# Changing a minibinder against a Butyrivibrio cyclic nucleotide-binding domain-containing protein

Target, a cyclic nucleotide-binding domain-containing protein from Butyrivibrio: MIMEVKAGSVILNEGEVNMDMYKIVRGSVELYTGYGTDKEAILGILSTGDFFGELGLLAQKPAIYTVIAYNDIVLLRIREDDIENYMKNNPRDAINIMKKMASSMYSLKYSMDMFVDDVVTGKAEVTKKNYQGYFSNQFAKYNVRGEPAGTKYDIKLK

Starting binder: DEARVAELLPKVFFYVRQFEIREQGGDHTDRERELNDEADDAFERFKEAFEDGDLDEMEEAIDEIEEIFQEYKEAHKAAREERARRS

Here is the predicted structure of the unmutated complex.
């Protein structure tokens, strides 16, 4: 089912029970947590060919973020009872969803490894020497698309 | 004070991501670009202060970044609303 959505429209609210998933046919959306509160933070941008709502649908849980149209967009709405037929007829999309999930799991594993290291080492004092490892690890967490470094804010430590 | 530094580092990483993600969207206004440039300067101040171990300067840079971020957040929302009117 094709939907046209104006820029600025809220498509999904965090915590909303919605068992559909959406493919972005044209345009982009922004992902937020805490939208409209003092804890509001943007989590990412999705563009043409990307999906959202799939995690809540597949996990059978409420939406994990708020989705807002960045510009005027065109969405394909895929209802829960149509998902098997959609994947059967669109196997590349099914593979791409799985690839994105796998990539996210690797990023999560990397972030968890840093957390485990902090716990196991007893969280050393923050000293000049410790800043190098701390910065590199923290920037790697926020550089989520597979590479631990390489943003323009990547701080080179002495 | 080591506890103070441990509080500051997660803040700067949070702000770095908040600016970076919004920059990916494209179609930025002149105001958004101006605020991004101001943020870049403030992030460089923080980076230099961190490398020098200057906690007072690190705190000052964070305060500046926080002020710029509030203006940037509003400018970004305003740009999105402008796109809605023009579409």
């Amino acid at each position: 089912m094709i939907m046209e959505v104006k820029a600025g429209s809220v498509i999904l609210n965090e915590g909303e029970v919605n068992m559909d998933m959406y493919k972005i046919v044209r345009g982009s959306v922004e992902l937020y947590t805490g939208y409209g509160t003092d804890k509001e933070a943007i989590l990412g941008i999705l563009s043409t060919g990307d999906f959202f709502g799939e995690l809540g649908l597949l996990a059978q849980k409420p939406a994990i973020y708020t989705v807002i149209a960045y510009n005027d967009i065109v969405l394909l709405r895929i209802r829960e009872d149509d998902i098997e037929n959609y994947m059967k007829n669109n196997p590349r999309d099914a593979i791409n969803i799985m690839k994105k999930m796998a990539s996210s799991m690797y990023s999560l594993k990397y972030s968890m490894d840093m957390f485990v290291d902090d716990v196991v080492t007893g969280k050393a004092e923050v000293t000049k020497k410790n800043y190098q490892g701390y910065f590199s690890n923290q920037f790697a967490k926020y550089n989520v698309r597979g590479e631990p470094a390489g943003t323009k804010y990547d701080i080179k430590l002495k | 004070d080591e506890a103070r530094v441990a509080e500051l580092l997660p803040k700067v990483f949070f702000y770095v991501r908040q600016f970076e993600i919004r920059e990916q969207g494209g179609d930025h206004t002149d105001r958004e670009r101006e605020l991004n440039d101001e943020a870049d300067d403030a992030f460089e101040r923080f980076k230099e202060a961190f490398e020098d171990g200057d906690l007072d300067e690190m705190e000052e840079a964070i305060d500046e970044i926080e002020e710029i971020f509030q203006e940037y957040k509003e400018a970004h929302k305003a740009a999105r609303e402008e796109r809605a009117r023009r579409s």

All structures and effects of sequence changes here are computed, not measured.

## Round 1

Modeling suggests that, with F13R/R22Y, the binder gains affinity. In helix 1, Arg13 gives up the target's Phe135 and Phe139 for contact with Met114 and a salt bridge to Asp118. Tyr22 rests on target Ile42, as arginine did, and the pose shifts. Either change could be responsible. Both carry forward in the incumbent, the best design so far.

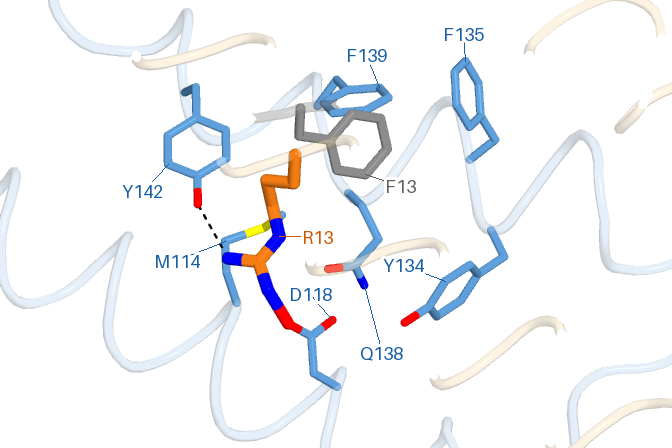
F13R near target Met114, Asp118 and Phe135, with the old side chain gray, the new one orange and target residues blue. Here and below, any dashes link polar atoms that lie close in one sampled model; the description keeps to bonds found in a majority of the models.

## Round 2

There is reason to expect that L9A/D27E makes binding neither stronger nor weaker. Shortened to alanine, helix 1 position 9 loses target Tyr134 but keeps Phe135, while the binder's loop residue Glu27 gains a backbone hydrogen bond to target Tyr70. The effects may be small or may cancel. The incumbent stays.

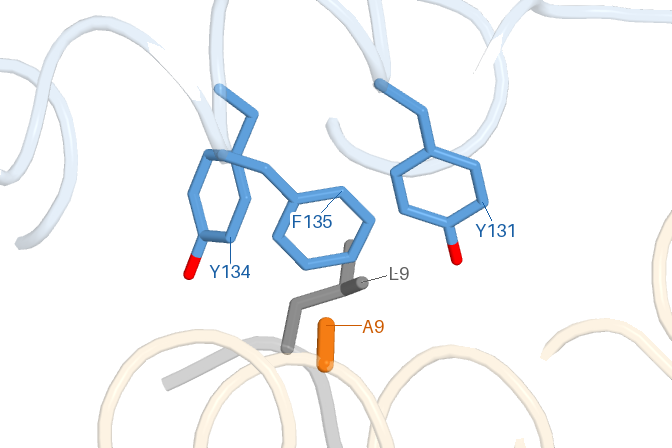
L9A beside target Tyr131, Tyr134 and Phe135.

## Round 3

The prediction for L9A/F50Y is affinity-neutral. The pose shifts, and neither Ala9 nor helix 2's Tyr50 keeps a lasting hold on the target's aromatic patch of Tyr131, Tyr134 and Phe135. These hydrophobic contacts therefore seem dispensable. Neither change is kept.

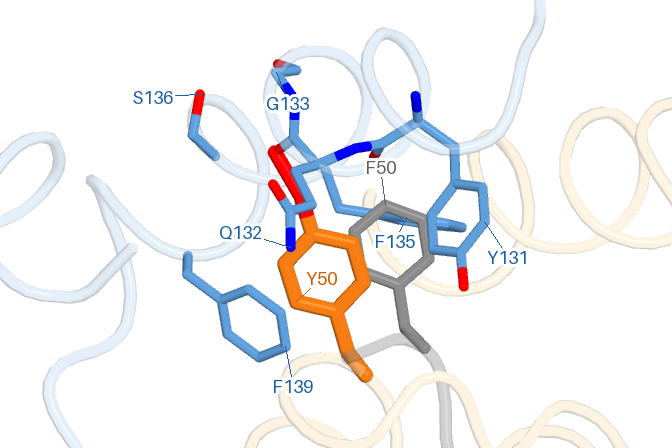
F50Y near target Tyr131, Phe135 and Phe139.

## Round 4

If F19M/Y22M/S87R is built in, the target is predicted to find the binder a looser partner. Binder position 19 has no stable contact either way, and Met22 still meets target Ile42. Terminal Arg87 turns a hydrogen bond with target Asp72 into a salt bridge but approaches the target's positive Lys6. Repulsion or the lost aromatic rings could be the cost. The incumbent stands.

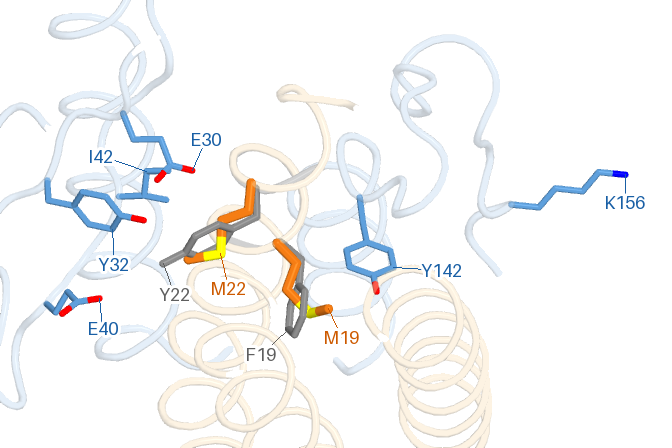
Y22M and F19M, with target Tyr32, Glu40 and Ile42.

## Round 5

Modeling suggests that, with K47A/K73R/S87F, the binder retains its affinity. In a shifted pose, Ala47 in helix 2 meets target Lys156, and Arg73 in helix 3 forms a salt bridge with target Glu40. Phe87 cannot keep serine's hydrogen bond to target Asp72, perhaps offsetting those gains. Nothing carries forward.

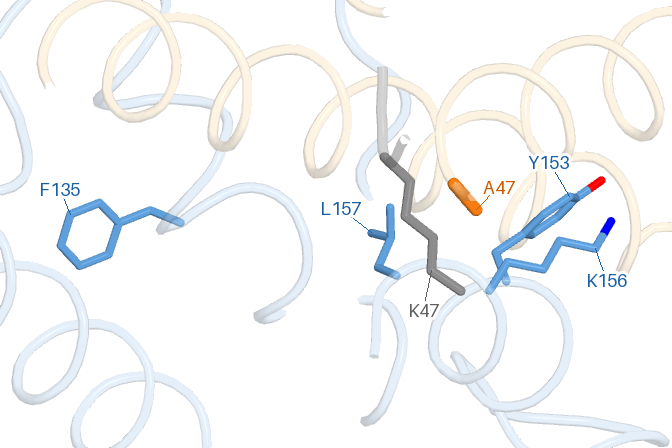
K47A near target Tyr153, Lys156 and Leu157.

## Round 6

R13M/R80F can be expected to leave binding about as strong. Met13 trades the salt bridge to target Asp118 for the target's Phe135 and Phe139. In helix 3, Phe80 loses arginine's polar bonds to target Glu30, Tyr32 and Tyr35 but lies against Gly8, Glu30, Ile68 and Tyr70. Nonpolar contact plausibly compensates. The incumbent remains.

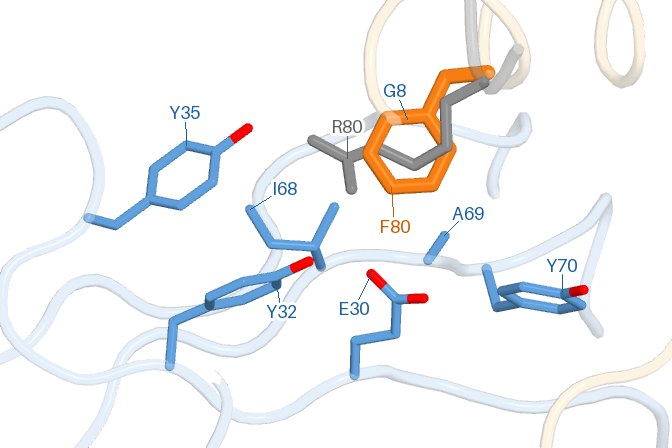
R80F among target Glu30, Tyr32, Tyr35, Ile68 and Tyr70.

## Round 7

F14E/F50Q is computed to be affinity-neutral. As the binder repositions, Glu14 in helix 1 leaves target Ala41 and hydrogen-bonds to Ser136. Gln50 leaves target Tyr131 and Phe135 for the backbone of Lys156. The new polar bonds may make up for the lost hydrophobic contact, but neither change is adopted.

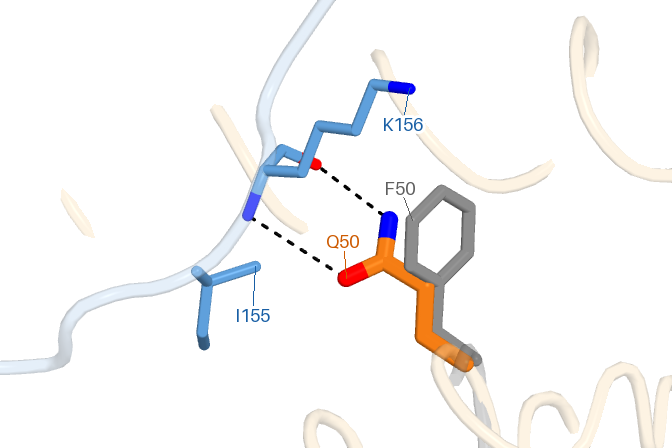
F50Q by target Ile155 and Lys156, with the old binder laid onto the new pose.

## Round 8

With D1I/Q18I engineered in, the binder is predicted to be a looser partner. Its first residue stays out of steady contact. In helix 1, Gln18 touches target Ala41 and hydrogen-bonds to the backbone of Ile42, whereas Ile18 merely leans on Ile42. That missing bond is the likelier cause, though it is not tested alone. Both changes are dropped.

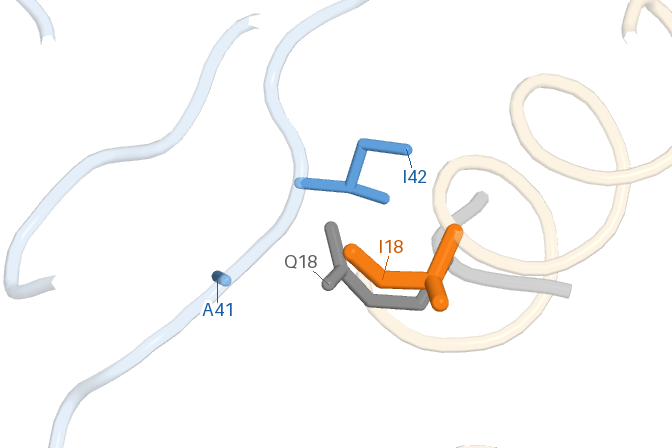
Q18I beside target Ala41 and Ile42.

## Round 9

Modeling suggests that, with A6Q/E23V/R83L, the binder loses affinity. Gln6 in helix 1 gains contacts along target Gly122 to Glu125, and binder position 23 remains unengaged. Leu83 in helix 3 still touches target Tyr70 but loses arginine's hydrogen bond to its backbone. That loss, or the accompanying shift in pose, may outweigh the gains. The incumbent holds.

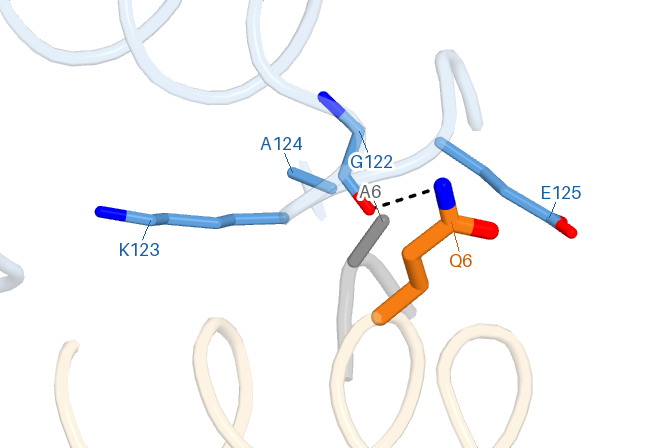
A6Q alongside target Gly122, Lys123, Ala124 and Glu125.

## Round 10

There is reason to expect that E23R/D40P leaves binding much the same. Arg23 in helix 1 newly reaches target Tyr153, while position 40 in helix 2 has no lasting contact before or after. Proline usually strains a helix, yet no net penalty appears. The pair is set aside.

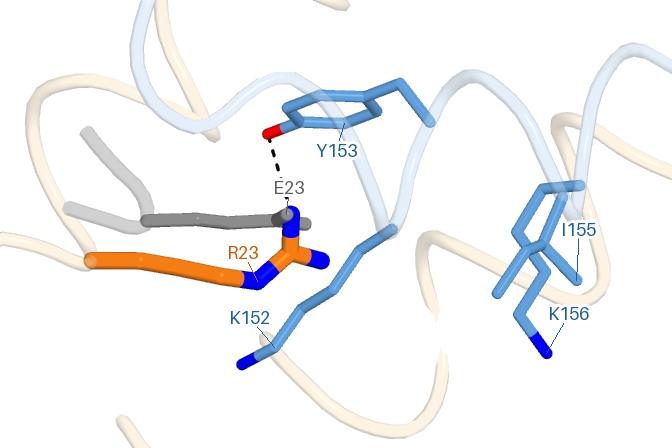
E23R near target Lys152 and Tyr153.

## Round 11

The prediction for V16I/G26P/D27E is strongly affinity-enhancing. In helix 1, position 16 moves from target Phe139 to Tyr153, which the binder's Glu20 now also touches. In the loop, Pro26 settles against target Ser28 and Tyr70, and the backbone hydrogen bond to Tyr70 passes from binder position 26 to Glu27.

Proline may stiffen the loop, and the larger isoleucine may fit better against the aromatic ring. D27E brings no gain alongside L9A in round 2, which hints at the other changes without isolating either. All three enter the new incumbent.

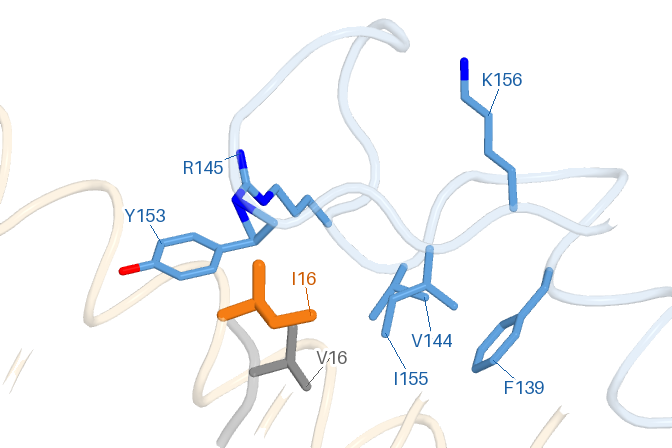
V16I with target Phe139, Tyr153 and Ile155.

## Round 12

If V12A/G25L is introduced, the target is expected to find the binder a looser partner. Helix 1 position 12 has no stable target contact either way. In the loop, Leu25 reaches target Glu30, Ile45 and Tyr70, where glycine made little contact. However, the binder's Glu20 loses target Tyr153, its Pro26 loses Ser28, and its Arg80 loses Tyr32. Added bulk may disturb the fit. Neither change is kept.

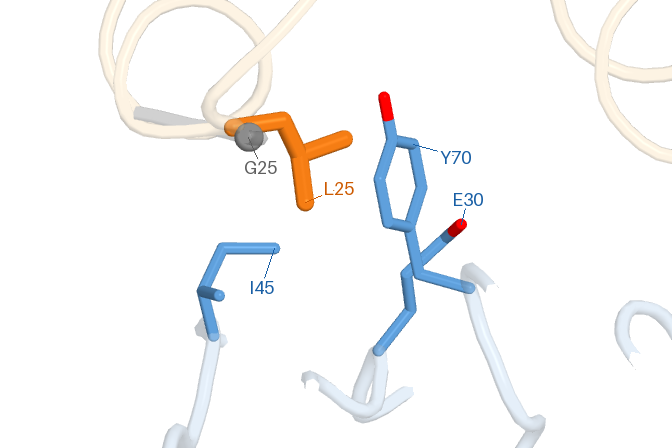
G25L against target Glu30, Ile45 and Tyr70.

## Round 13

Modeling suggests that P10H/V12A/G25L costs the binder affinity. His10 in helix 1 only grazes target Asp118, as proline does, and Ala12 just brushes target Phe135. Leu25 repeats its contacts, and the binder's Glu20 and Pro26 again lose target Tyr153 and Ser28. This implicates V12A/G25L without separating the two. The incumbent stays.

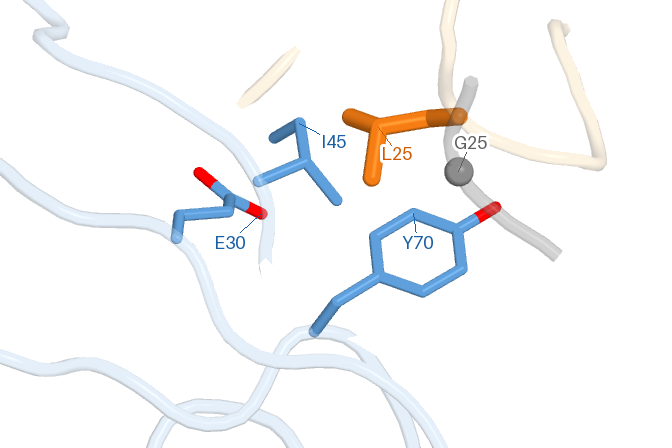
G25L with target Glu30, Ile45 and Tyr70.

## Round 14

P10H/H28P can be expected to make binding neither stronger nor weaker. His10 now hydrogen-bonds to target Asp118, while loop position 28 remains at the fringe of target Tyr70. The extra bond may do little more than replace bonds to water. Neither change carries forward.

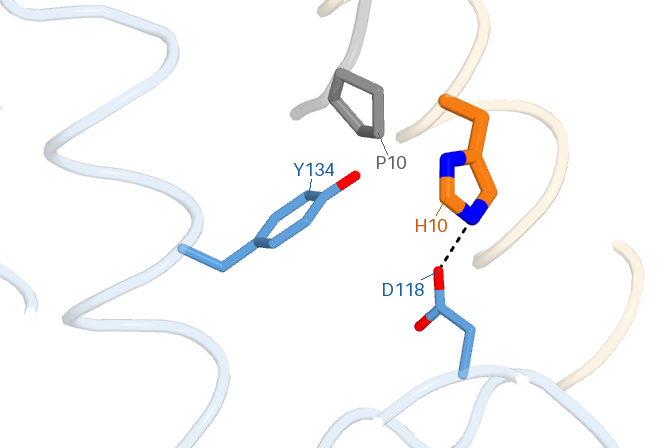
P10H near target Asp118 and Tyr134.

## Round 15

P10H/F43I is modeled as affinity-neutral. His10 lies against target Asp118, and Ile43 in helix 2 keeps phenylalanine's contact with target Tyr153, although the binder's Glu20 loses its own. A nonpolar side chain without a ring seems sufficient at position 43. The incumbent remains.

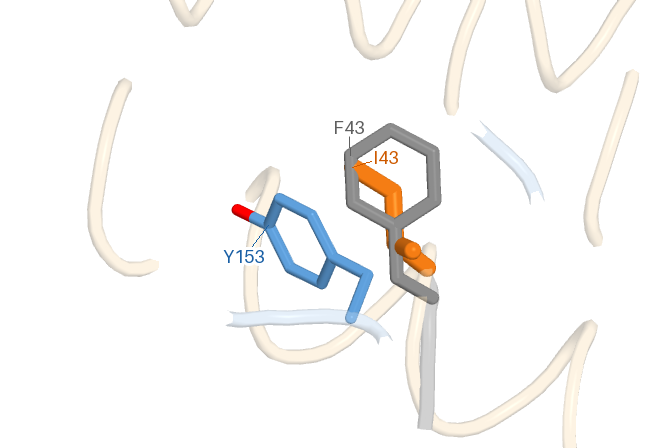
F43I beside target Tyr153.

## Round 16

With I21K/H28F built in, the binder is predicted to be a far looser partner. Lys21 in helix 1 meets the same target stretch as isoleucine, Ile42, Leu43 and Gly44, and placing a charge on that nonpolar surface is probably costly. Phe28 loses a marginal contact with target Tyr70. The pose also shifts, breaking helix 1 contacts with target Val126, Tyr131 and Phe135. Both changes are dropped.

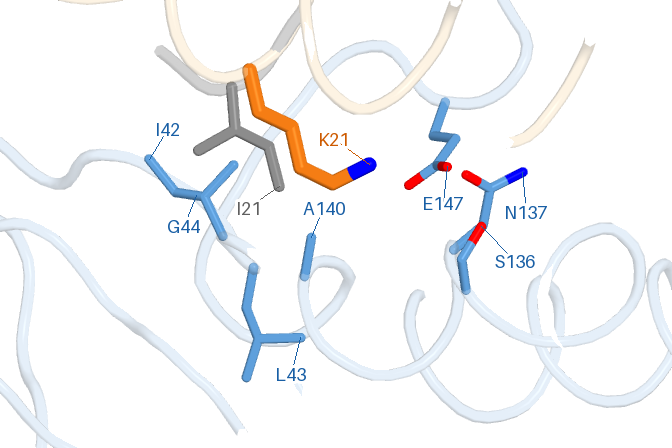
I21K by target Ile42, Leu43 and Gly44.

## Round 17

Modeling suggests that, with Y22L/H76N, the binder loses a great deal of affinity. In a shifted pose, Leu22 still touches target Ile42. Asn76 in helix 3 keeps the hydrogen bond to target Glu30 but lacks histidine's close fit against Glu30 and Tyr70. Either lost ring could matter, and round 4 also fits a preference for tyrosine at position 22. The incumbent stands.

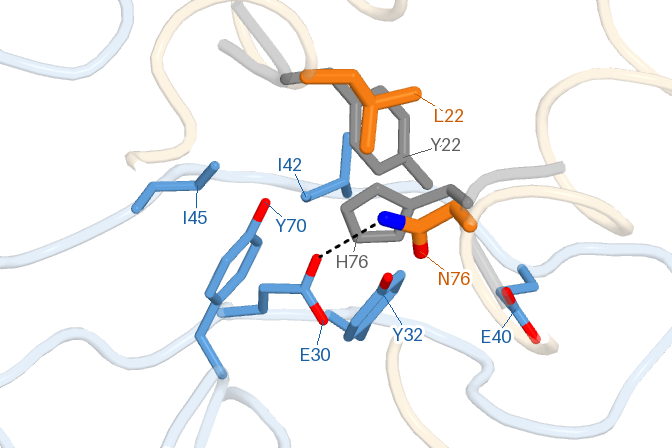
Y22L and H76N with target Glu30, Ile42 and Tyr70.

## The final design and what the target wants

The best design comes from round 11, carries F13R/V16I/R22Y/G26P/D27E, and is predicted to bind far better than the start, with a confidently modeled interface.

Final binder: DEARVAELLPKVRFYIRQFEIYEQGPEHTDRERELNDEADDAFERFKEAFEDGDLDEMEEAIDEIEEIFQEYKEAHKAAREERARRS

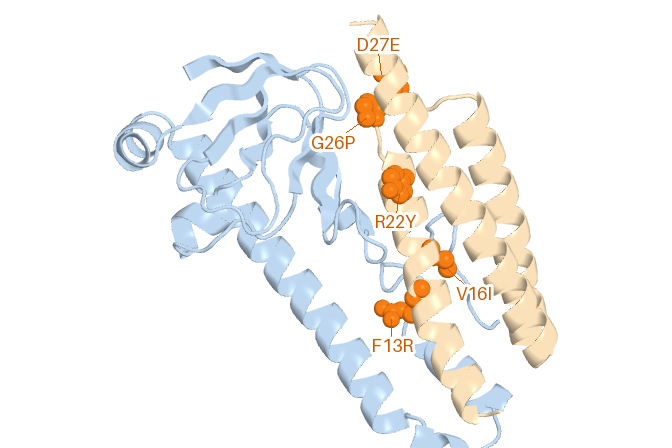
The final complex, with the target pale blue, the binder pale orange and side chains that differ from the start as orange spheres.

Because changes always come in groups, each single-position preference is an inference. Along the target's Ala41 to Gly44 strand, the predictions favor a binder with nonpolar Ile21, aromatic Tyr22 and a side chain that can bond to the backbone, such as Gln18. Against target Tyr153, they favor hydrophobic residues: Ile16, with phenylalanine or isoleucine at binder position 43.

Around target Tyr70 and Glu30, they favor a compact binder loop of Gly25, Pro26 and Glu27, supported by the ring of His76 and the hydrogen bond of Arg83. Binder positions 9, 10, 14, 50 and 80 appear more tolerant, and position 13 accepts arginine or methionine.

The predictions argue against a positive charge at binder position 21, bulk at 25 combined with a smaller residue at 12, removing the rings at 22 and 76, and nonpolar replacements at 18 and 83. They do not reliably reward extra contacts, especially when existing ones are displaced.